The target was a peptidase from a tailed bacteriophage (Caudoviricetes), possibly just one domain of it. The site combined helices, strands and their connecting loops, with hydrophobic side chains lying among many glutamates.

Target sequence: MRKLEIESLEELEAIFREKTVDMTDNIREGIEEAMKNKKKTAILFEIFMDGMDTSFEISLASKEWITALENCLKHYGEWEMSDEAIDTYLLIKELKSKKL

Starting antibody Fv: VH: QVQLVQSGAEVKKPGASVKVSCKASGYFFINFLFHWVRQAPGQGLEWMGTISIGEDETNYAQKFQGRVSMTRDTSTSTVYMELSSLRYEDTAVYYCARALGVTRRGGGGLGLVALLYWGQGTLVTVSS VL: QSVLTQPASVSGSPGQSITISCTGTSSDVGGYRGVSWYQQHPGKAPKLMIYEGNRRMSGVSSRFSGSKSGNTASLTISGLQAEDEADYYCFSEANNNVGVFGGGTKLTVL

Structure prediction before any mutation:
């Protein structure tokens, strides 16, 4: 889970505008943590906005984890990040073996 | 910059169905929340429902229950709204709008209500 | 289906201040910080101006401000200018995760 300190909605939206290694890592790591802790939901981000006394969460239900990891795998492949691609593939394989 | 590009205008007969697409440019983050909003000629905005991309979860306005279906295709960064059993009064511009699918911590699951990005609109005309 | 109540029209002269009200119930406007305000010029999609009741979007003039009291949210525009002439909509999320727009207000600048 990554904690984001944000001043405005536009700043928050900008984080998700482009494909980045950092965001892809956070998605993969958030799902991996949820898998290790046997959760049904991965909390990917916690968002703290200036001037608000509450925070927000971005989360991902387990039925969508394979799709999210396949997108991560595609991005790591495009960036030629072989170690991260292998790690992602192994997570996908683990999830598919449990759902059979 | 984020753009939402909708499918083109449609002319339909009463009783038919229409399926409007909305494709997001840039990164299609799977935790986006898409709203569908329509506006009949000379009228105000009418909320139709939402689809959560990450949860594949929908919420429809009661008026459209049984006639509307919202779906997504994450591989093409596209969401769809299908309206069936069309009537003359369904003639309208149909908009998609996108928000982040966030939940308020400790706030009973209520999200951040901000429709920041809007598609260009799709005119659907129902005529015989 | 619920509709948040807005005046059908308001008008003001350049330089004046006006307020557009948005009245709902304790289950939508009165309950939580989900009210947002949209400006729509003819032939264009709506533009988000204010979210979470009083938070202004970047690039929106400080002449626009939002507030809430009880079940009524308000949009105040000070220093009216010709380009402010548009339709304005409030939007809220009801307790059952149902979105609700106001009926819209046509602002005329005289």
């Amino acid at each position: 889970m990554r904690k984001l300190e944000i001043e405005s909605l536009e700043e928050l939206e900008a984080i998700f505008r482009e494909k980045t290694v950092d965001m892809t890592d956070n998605i993969r790591e958030g799902i991996e943590e949820a898998m290790k802790n046997k959760k049904k939901t991965a909390i990917l981000f916690e968002i703290f906005m200036d001037g608000m006394d509450t925070s927000f969460e971005i989360s991902l239900a387990s039925k969508e984890w394979i799709t999210a990891l396949e997108n991560c795998l595609k991005h790591y492949g495009e960036w030629e990040m072989s170690d991260e691609a292998i790690d992602t593939y192994l997570l996908i394989k683990e999830l598919k073996s449990k759902k059979l | 910059q984020v753009q939402l590009v909708q499918s083109g205008a449609e002319v339909k007969k009463p009783g038919a169905s229409v399926k409007v697409s909305c494709k997001a440019s840039g990164y299609f983050f799977i935790n986006f929340l898409f709203h569908w909003v329509r506006q009949a000629p000379g009228q105000g905005l009418e909320w139709m429902g939402t689809i959560s991309i990450g949860e594949d979860e929908t919420n429809y306005a009661q008026k459209f229950q049984g006639r509307v279906s919202m779906t997504r295709d994450t591989s093409t960064s596209t969401v769809y709204m299908e309206l069936s059993s069309l009537r003359y009064e369904d003639t309208a511009v149909y908009y998609c709008a996108r928000a982040l699918g966030v939940t308020r911590r400790g706030g009973g699951g209520l999200g951040l209500v901000a429709l920041l990005y809007w598609g260009q609109g799709t005119l659907v005309t129902v005529s015989s | 289906q619920s509709v948040l109540t807005q005046p059908a029209s308001v008008s003001g002269s350049p330089g004046q201040s006006i307020t557009i009200s948005c009245t709902g119930t304790s289950s939508d406007v009165g309950g939580y910080r989900g009210v947002s305000w949209y400006q729509q010029h003819p032939g264009k999609a709506p533009k988000l101006m204010i979210y979470e009741g009083n938070r202004r979007m970047s690039g929106v003039s400080s002449r626009f401000s939002g507030s809430k009291s009880g079940n009524t949210a308000s949009l105040t525009i000070s220093g009216l200018q010709a380009e402010d002439e548009a339709d304005y909509y409030c939007f809220s999320e009801a307790n059952n995760n149902v979105g609700v727009f106001g009926g819209g207000t046509k602002l005329t600048v005289l």

Everything said here about structure and binding came from computed predictions, not measurements. Numbering ran sequentially along each chain. Each design was made from, and compared with, the best so far, called the incumbent.

## Design 1

Heavy-chain p.Leu100Asp weakened predicted affinity. In CDR-H3, the leucine had rested against target Leu12, Glu13 and Phe16. Aspartate retained only Leu12 and put a negative charge near Glu13, so lost hydrophobic contact and repulsion probably both contributed. The swap was dropped.

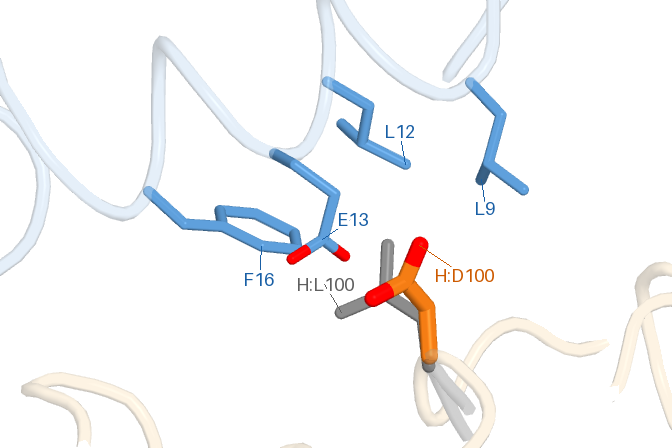
Heavy-chain p.Leu100Asp, with the old side chain gray, the new one orange, and target Leu9, Leu12, Glu13 and Phe16 blue. Throughout, dashed lines are the polar contacts of just the one model drawn; the description keeps to bonds found in a majority of the models.

## Design 2

For heavy-chain p.Leu116Glu, predicted binding was about level with the incumbent. This CDR-H3 position lost its contact with target Glu13, and heavy-chain Leu100 lost target Phe16, apparently at little cost. The incumbent stayed.

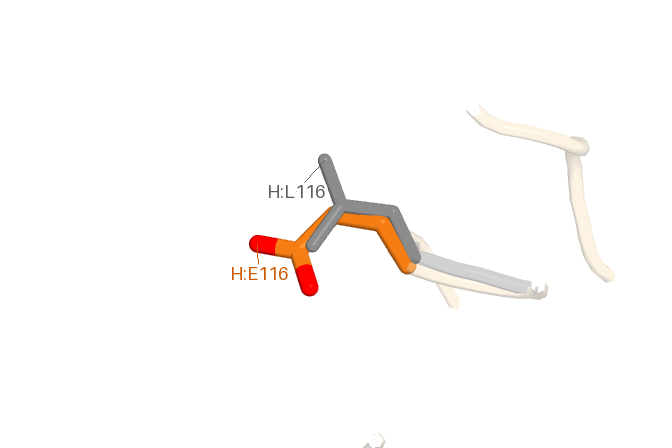
Heavy-chain p.Leu116Glu, old binder overlaid on the new pose, with no target residue near enough to draw.

## Design 3

With heavy-chain p.Phe32His, p.Asp56Leu, p.Thr103Gln and p.Leu112Gln, predicted binding went down. The pose shifted. In CDR-H1, His32 only grazed target Phe16, where phenylalanine had made firm contact, and CDR-H2 position 56 lost a marginal contact with target Lys63. In CDR-H3, position 103 lost its backbone hydrogen bond to target Glu57, and position 112 left target Phe56. Poorer cover of the two aromatic rings was a plausible cause, though no swap was isolated. None was kept.

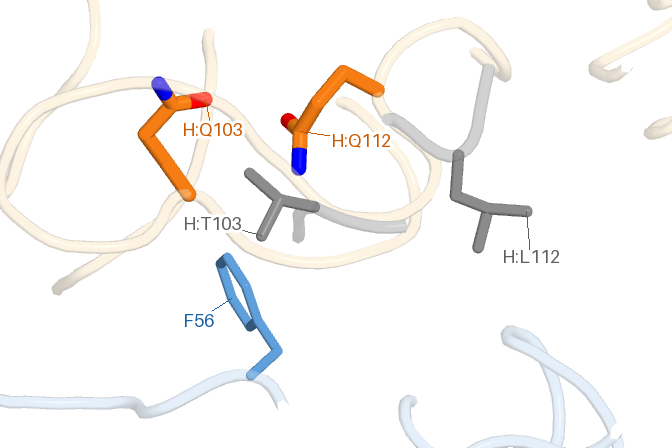
Heavy-chain p.Thr103Gln and p.Leu112Gln by target Phe56, old binder overlaid on the new pose.

## Design 4

Swapping in heavy-chain p.Phe29Leu and light-chain p.Tyr51Ala left a far weaker predicted binder. The complex could not be modelled reliably. Previously, Phe29 in CDR-H1 had met target Phe16, Ile27 and Ile58, while framework Tyr51 had lain against target Leu9 and Met49 and hydrogen-bonded to the Leu9 backbone. Losing either ring might have mattered, and both were retained.

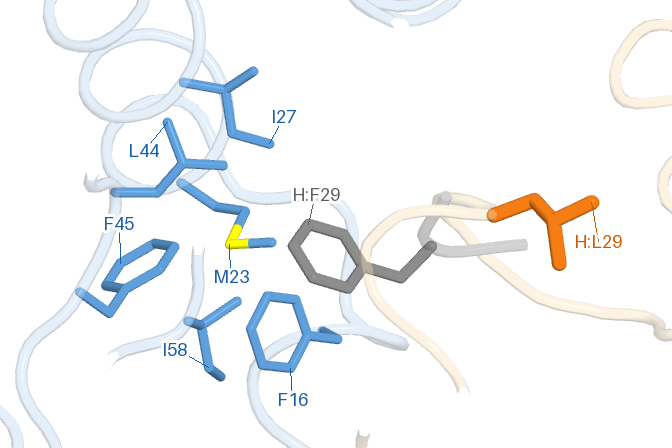
Heavy-chain p.Phe29Leu with target residues including Phe16, Ile27 and Ile58.

## Design 5

Heavy-chain p.Tyr27Met with light-chain p.Met57Phe lowered predicted affinity. Tyr27 in CDR-H1 had touched target Glu18, Lys19, Met23 and His75 and shared a backbone hydrogen bond with target Arg17; methionine made only glancing contacts. In CDR-L2, Phe57 kept target Glu10 but lost Leu9. Either loss could have explained the result, and the pair was discarded.

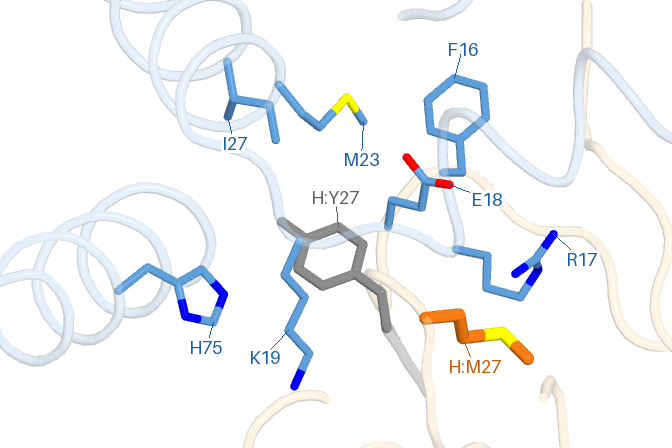
Heavy-chain p.Tyr27Met with target residues including Arg17, Glu18, Lys19, Met23 and His75.

## Design 6

For light-chain p.Gly53Val, the prediction was a gain over the incumbent. Neither residue at this CDR-L2 position touched the target consistently, so contacts did not explain it. Valine may have stiffened the loop. This design became the incumbent.

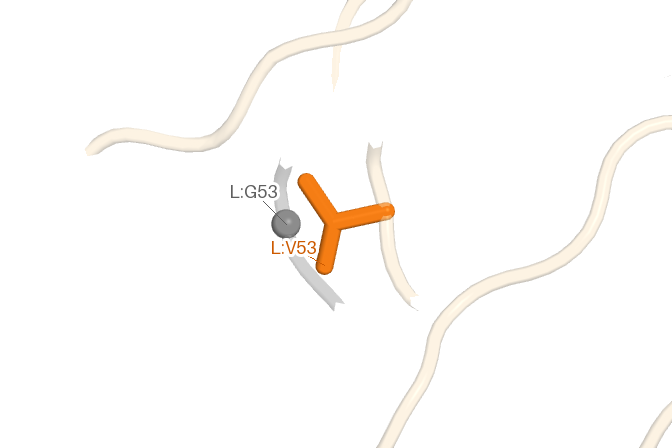
Light-chain p.Gly53Val, with no target residue near enough to draw.

## Design 7

When heavy-chain p.Arg98Tyr and p.Tyr117Asn were made, predicted binding fell. At the base of CDR-H3, Arg98 had formed a salt bridge with target Glu13. Tyrosine still touched and hydrogen-bonded to that glutamate but offered no positive charge, a likely cost. Asn117 also lost faint contacts with target Glu13 and Arg17, so the cause was not isolated. Both swaps were dropped.

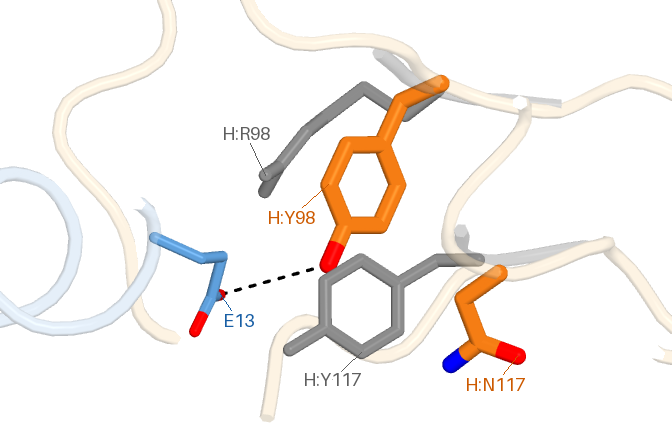
Heavy-chain p.Arg98Tyr and p.Tyr117Asn by target Glu13, old binder overlaid on the new pose.

## Design 8

Introducing heavy-chain p.Tyr27Phe, p.Ala114Arg and p.Leu116Met with light-chain p.Ser58Pro gave a much weaker predicted binder. No dependable pose emerged. In the incumbent, heavy-chain Tyr27 had met target Thr20, His75 and Trp79, Ala114 had brushed target Leu9, and Leu116 had touched target Glu13. Ser58 in CDR-L2 had made a backbone hydrogen bond to target Glu10. Proline, lacking an amide hydrogen, might have broken that bond, but it was only one suspect. The incumbent stayed.

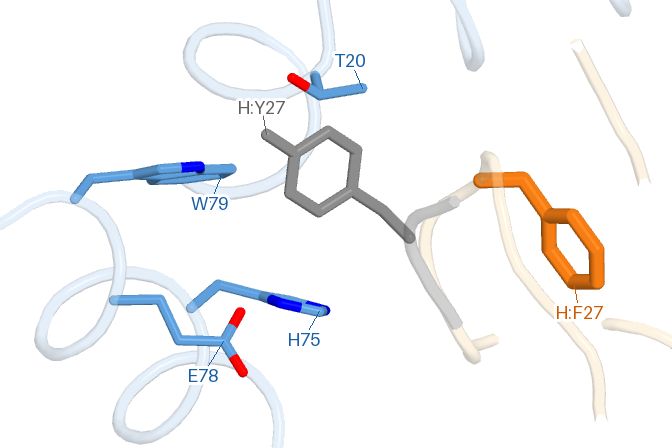
Heavy-chain p.Tyr27Phe overlaid on the earlier pose, with target Thr20, His75, Glu78 and Trp79.

## Design 9

Heavy-chain p.Phe28Tyr with p.Asn31Leu improved predicted affinity. Both lay in CDR-H1. Phe28 had made a backbone hydrogen bond to target Asn71; tyrosine instead settled against target Phe16, Lys19, Met23 and Ile27 and hydrogen-bonded to the Thr20 backbone. Leu31 extended asparagine's contact with target Ile58 to Phe16 and Leu60. Nearby, heavy-chain Gly54 gained a backbone hydrogen bond with target Ala61, while heavy-chain Phe29 lost target Phe16. The pair seemed to cover the hydrophobic patch more fully, and both were carried forward.

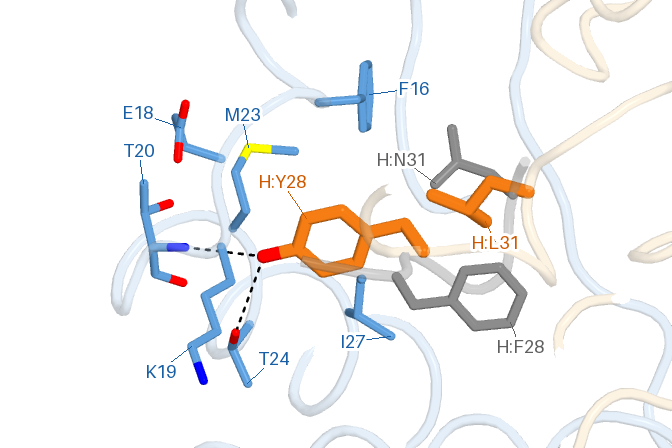
Heavy-chain p.Phe28Tyr and p.Asn31Leu with target residues including Phe16, Lys19, Thr20, Met23 and Ile27.

## Design 10

For heavy-chain p.Ile30Leu with p.Leu116Ala, predicted binding fell far below the incumbent. CDR-H1 position 30 kept target Glu64 but traded Leu60 for Thr67 and Ala68. Leu116 had by now reached target Leu9 as well as Glu13, whereas alanine only skimmed Leu9. Shortening it may have left a gap, although glutamate had been tolerated there in an earlier background. Neither swap was kept.

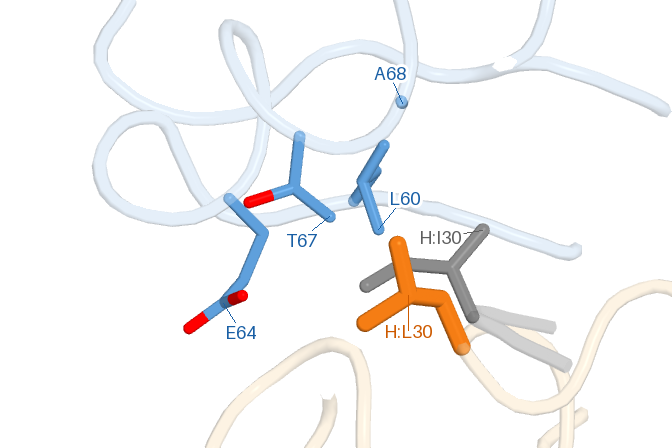
Heavy-chain p.Ile30Leu with target Leu60, Glu64, Thr67 and Ala68.

## Design 11

With light-chain p.Gly99Phe, predicted binding stayed about the same. This CDR-L3 position had no lasting target contact before or after, so the added ring apparently had nothing to engage. Glycine remained.

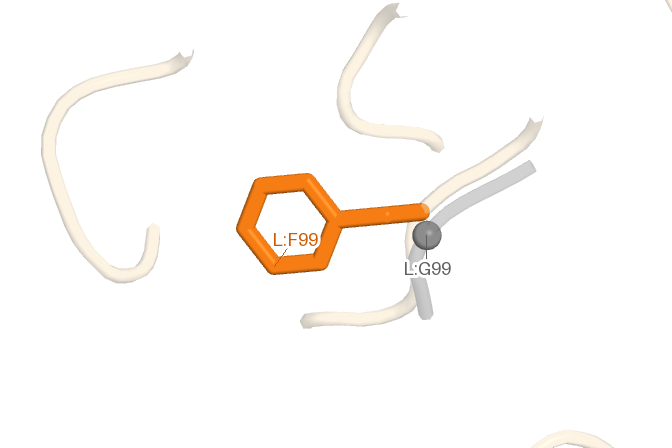
Light-chain p.Gly99Phe, with no target residue near enough to draw.

## Design 12

Swapping in heavy-chain p.Ile30Leu, p.Glu55Asn, p.Leu100Phe and p.Thr103Lys produced a stronger predicted binder. Phe100 kept target Leu12, Glu13 and Phe16 and added Leu9, plausibly filling that helical surface better. In CDR-H2, Asn55 exchanged a hydrogen bond to target Ser59 for one to the Ala61 backbone. Leu30 moved from target Leu60 and Glu64 to Thr67 and Ala68, and Lys103 preserved the backbone bond to target Glu57.

No single swap could be credited, but Leu30 was evidently compatible with a gain, casting more suspicion on Ala116 in design 10. All four entered the incumbent.

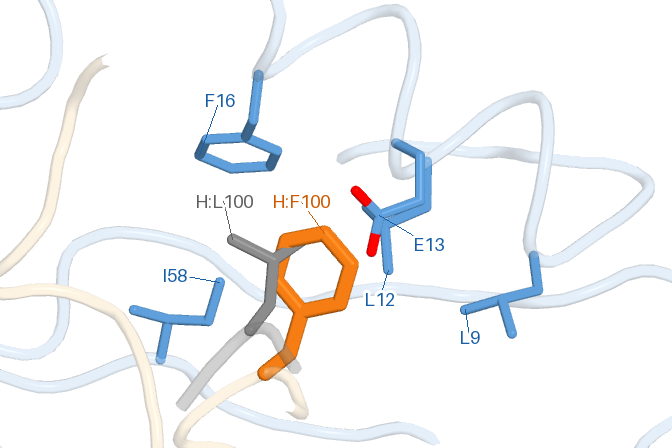
Heavy-chain p.Leu100Phe with target Leu9, Leu12, Glu13, Phe16 and Ile58.

## Design 13

Heavy-chain p.Leu31Glu sharply weakened predicted affinity. Glutamate kept target Ile58 but lost Phe16. In the same loop, heavy-chain Tyr28 also lost Phe16, and Tyr27 lost target Glu18 and Lys19. A charge on this hydrophobic patch probably unsettled CDR-H1 more widely. Leucine stayed.

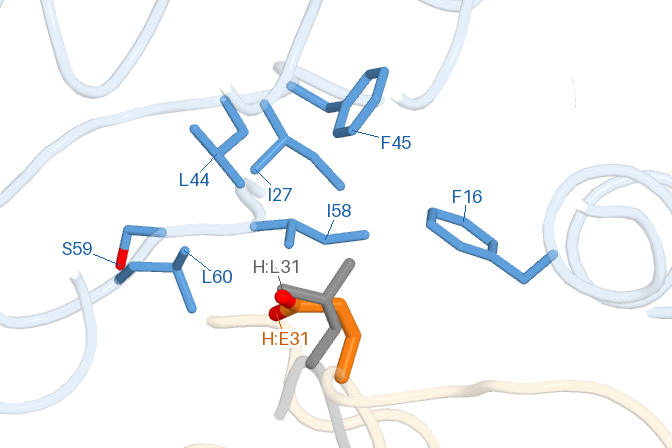
Heavy-chain p.Leu31Glu with target residues including Phe16, Ile58 and Leu60.

## Design 14

For the reversion heavy-chain p.Lys103Thr, the prediction was near parity with the incumbent. Both residues bonded backbone to backbone with target Glu57, which suggested that lysine had contributed little to the gain in design 12. The incumbent kept Lys103.

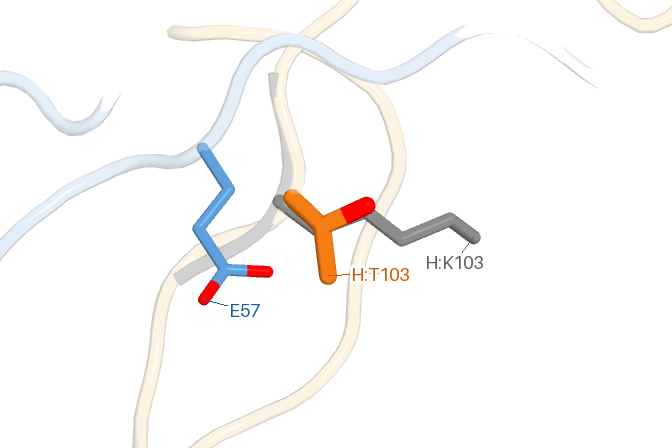
Heavy-chain p.Lys103Thr with target Glu57.

## Design 15

When heavy-chain p.Leu30His, p.Gly54Val and p.Phe100Lys were combined with light-chain p.Ser58Asn, predicted binding dropped steeply. The model found no trustworthy pose. The replaced residues had engaged target Thr67 and Ala68, the Ala61 backbone, the Leu9-to-Phe16 helix face and Glu10, respectively. Lysine may have suited the mostly hydrophobic face poorly, or valine may have crowded the backbone pairing, but the effects could not be separated. All four were discarded.

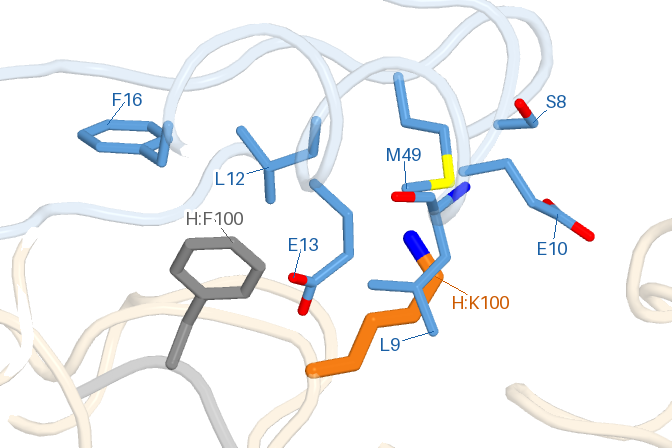
Heavy-chain p.Phe100Lys overlaid on the earlier pose, with target residues including Leu9, Leu12, Glu13 and Phe16.

## What the predictions favored

Design 12 was the best overall, with a confidently modelled interface and far stronger predicted binding than the start. It carried light-chain p.Gly53Val and heavy-chain p.Phe28Tyr, p.Ile30Leu, p.Asn31Leu, p.Glu55Asn, p.Leu100Phe and p.Thr103Lys.

Final sequence: VH: QVQLVQSGAEVKKPGASVKVSCKASGYYFLLFLFHWVRQAPGQGLEWMGTISIGNDETNYAQKFQGRVSMTRDTSTSTVYMELSSLRYEDTAVYYCARAFGVKRRGGGGLGLVALLYWGQGTLVTVSS VL: QSVLTQPASVSGSPGQSITISCTGTSSDVGGYRGVSWYQQHPGKAPKLMIYEVNRRMSGVSSRFSGSKSGNTASLTISGLQAEDEADYYCFSEANNNVGVFGGGTKLTVL

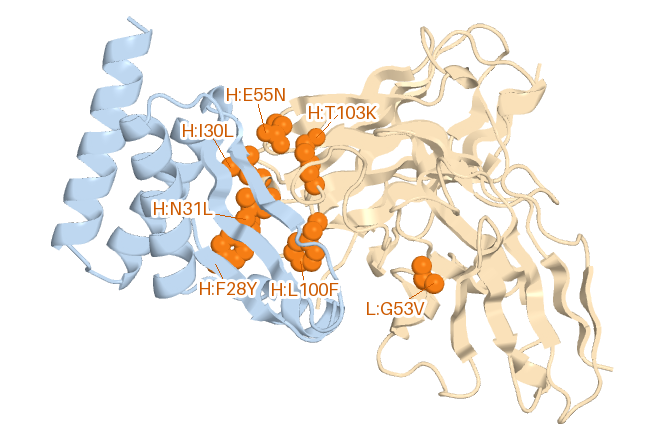
The whole final complex, target pale blue and binder pale orange, with side chains that differed from the start as orange spheres.

The predictions favored hydrophobic cover around target Phe16, supplied by heavy-chain Leu31, Phe100 and Tyr28, whose hydroxyl could also reach the target backbone. Heavy-chain Val102 and Leu112 covered target Phe56, and light-chain Tyr51 covered target Leu9 and Met49.

The target's glutamates were met by positive charges: heavy-chain Arg98 at Glu13, Arg72 at Glu64, and Arg105 at Glu46 and Glu57. The last two arginines were never varied. Backbone hydrogen bonds tied heavy-chain Gly54 to target Ala61, heavy-chain position 103 (threonine or lysine) to target Glu57, and light-chain Ser58 to target Glu10.

The clearest thing to avoid was an acidic side chain at heavy-chain position 31 or 100. On the less certain evidence of combined swaps, the predictions also favored keeping heavy-chain Tyr27, Phe29, Phe32 and Arg98, a side chain larger than alanine at heavy-chain position 116, and light-chain Tyr51 and Ser58.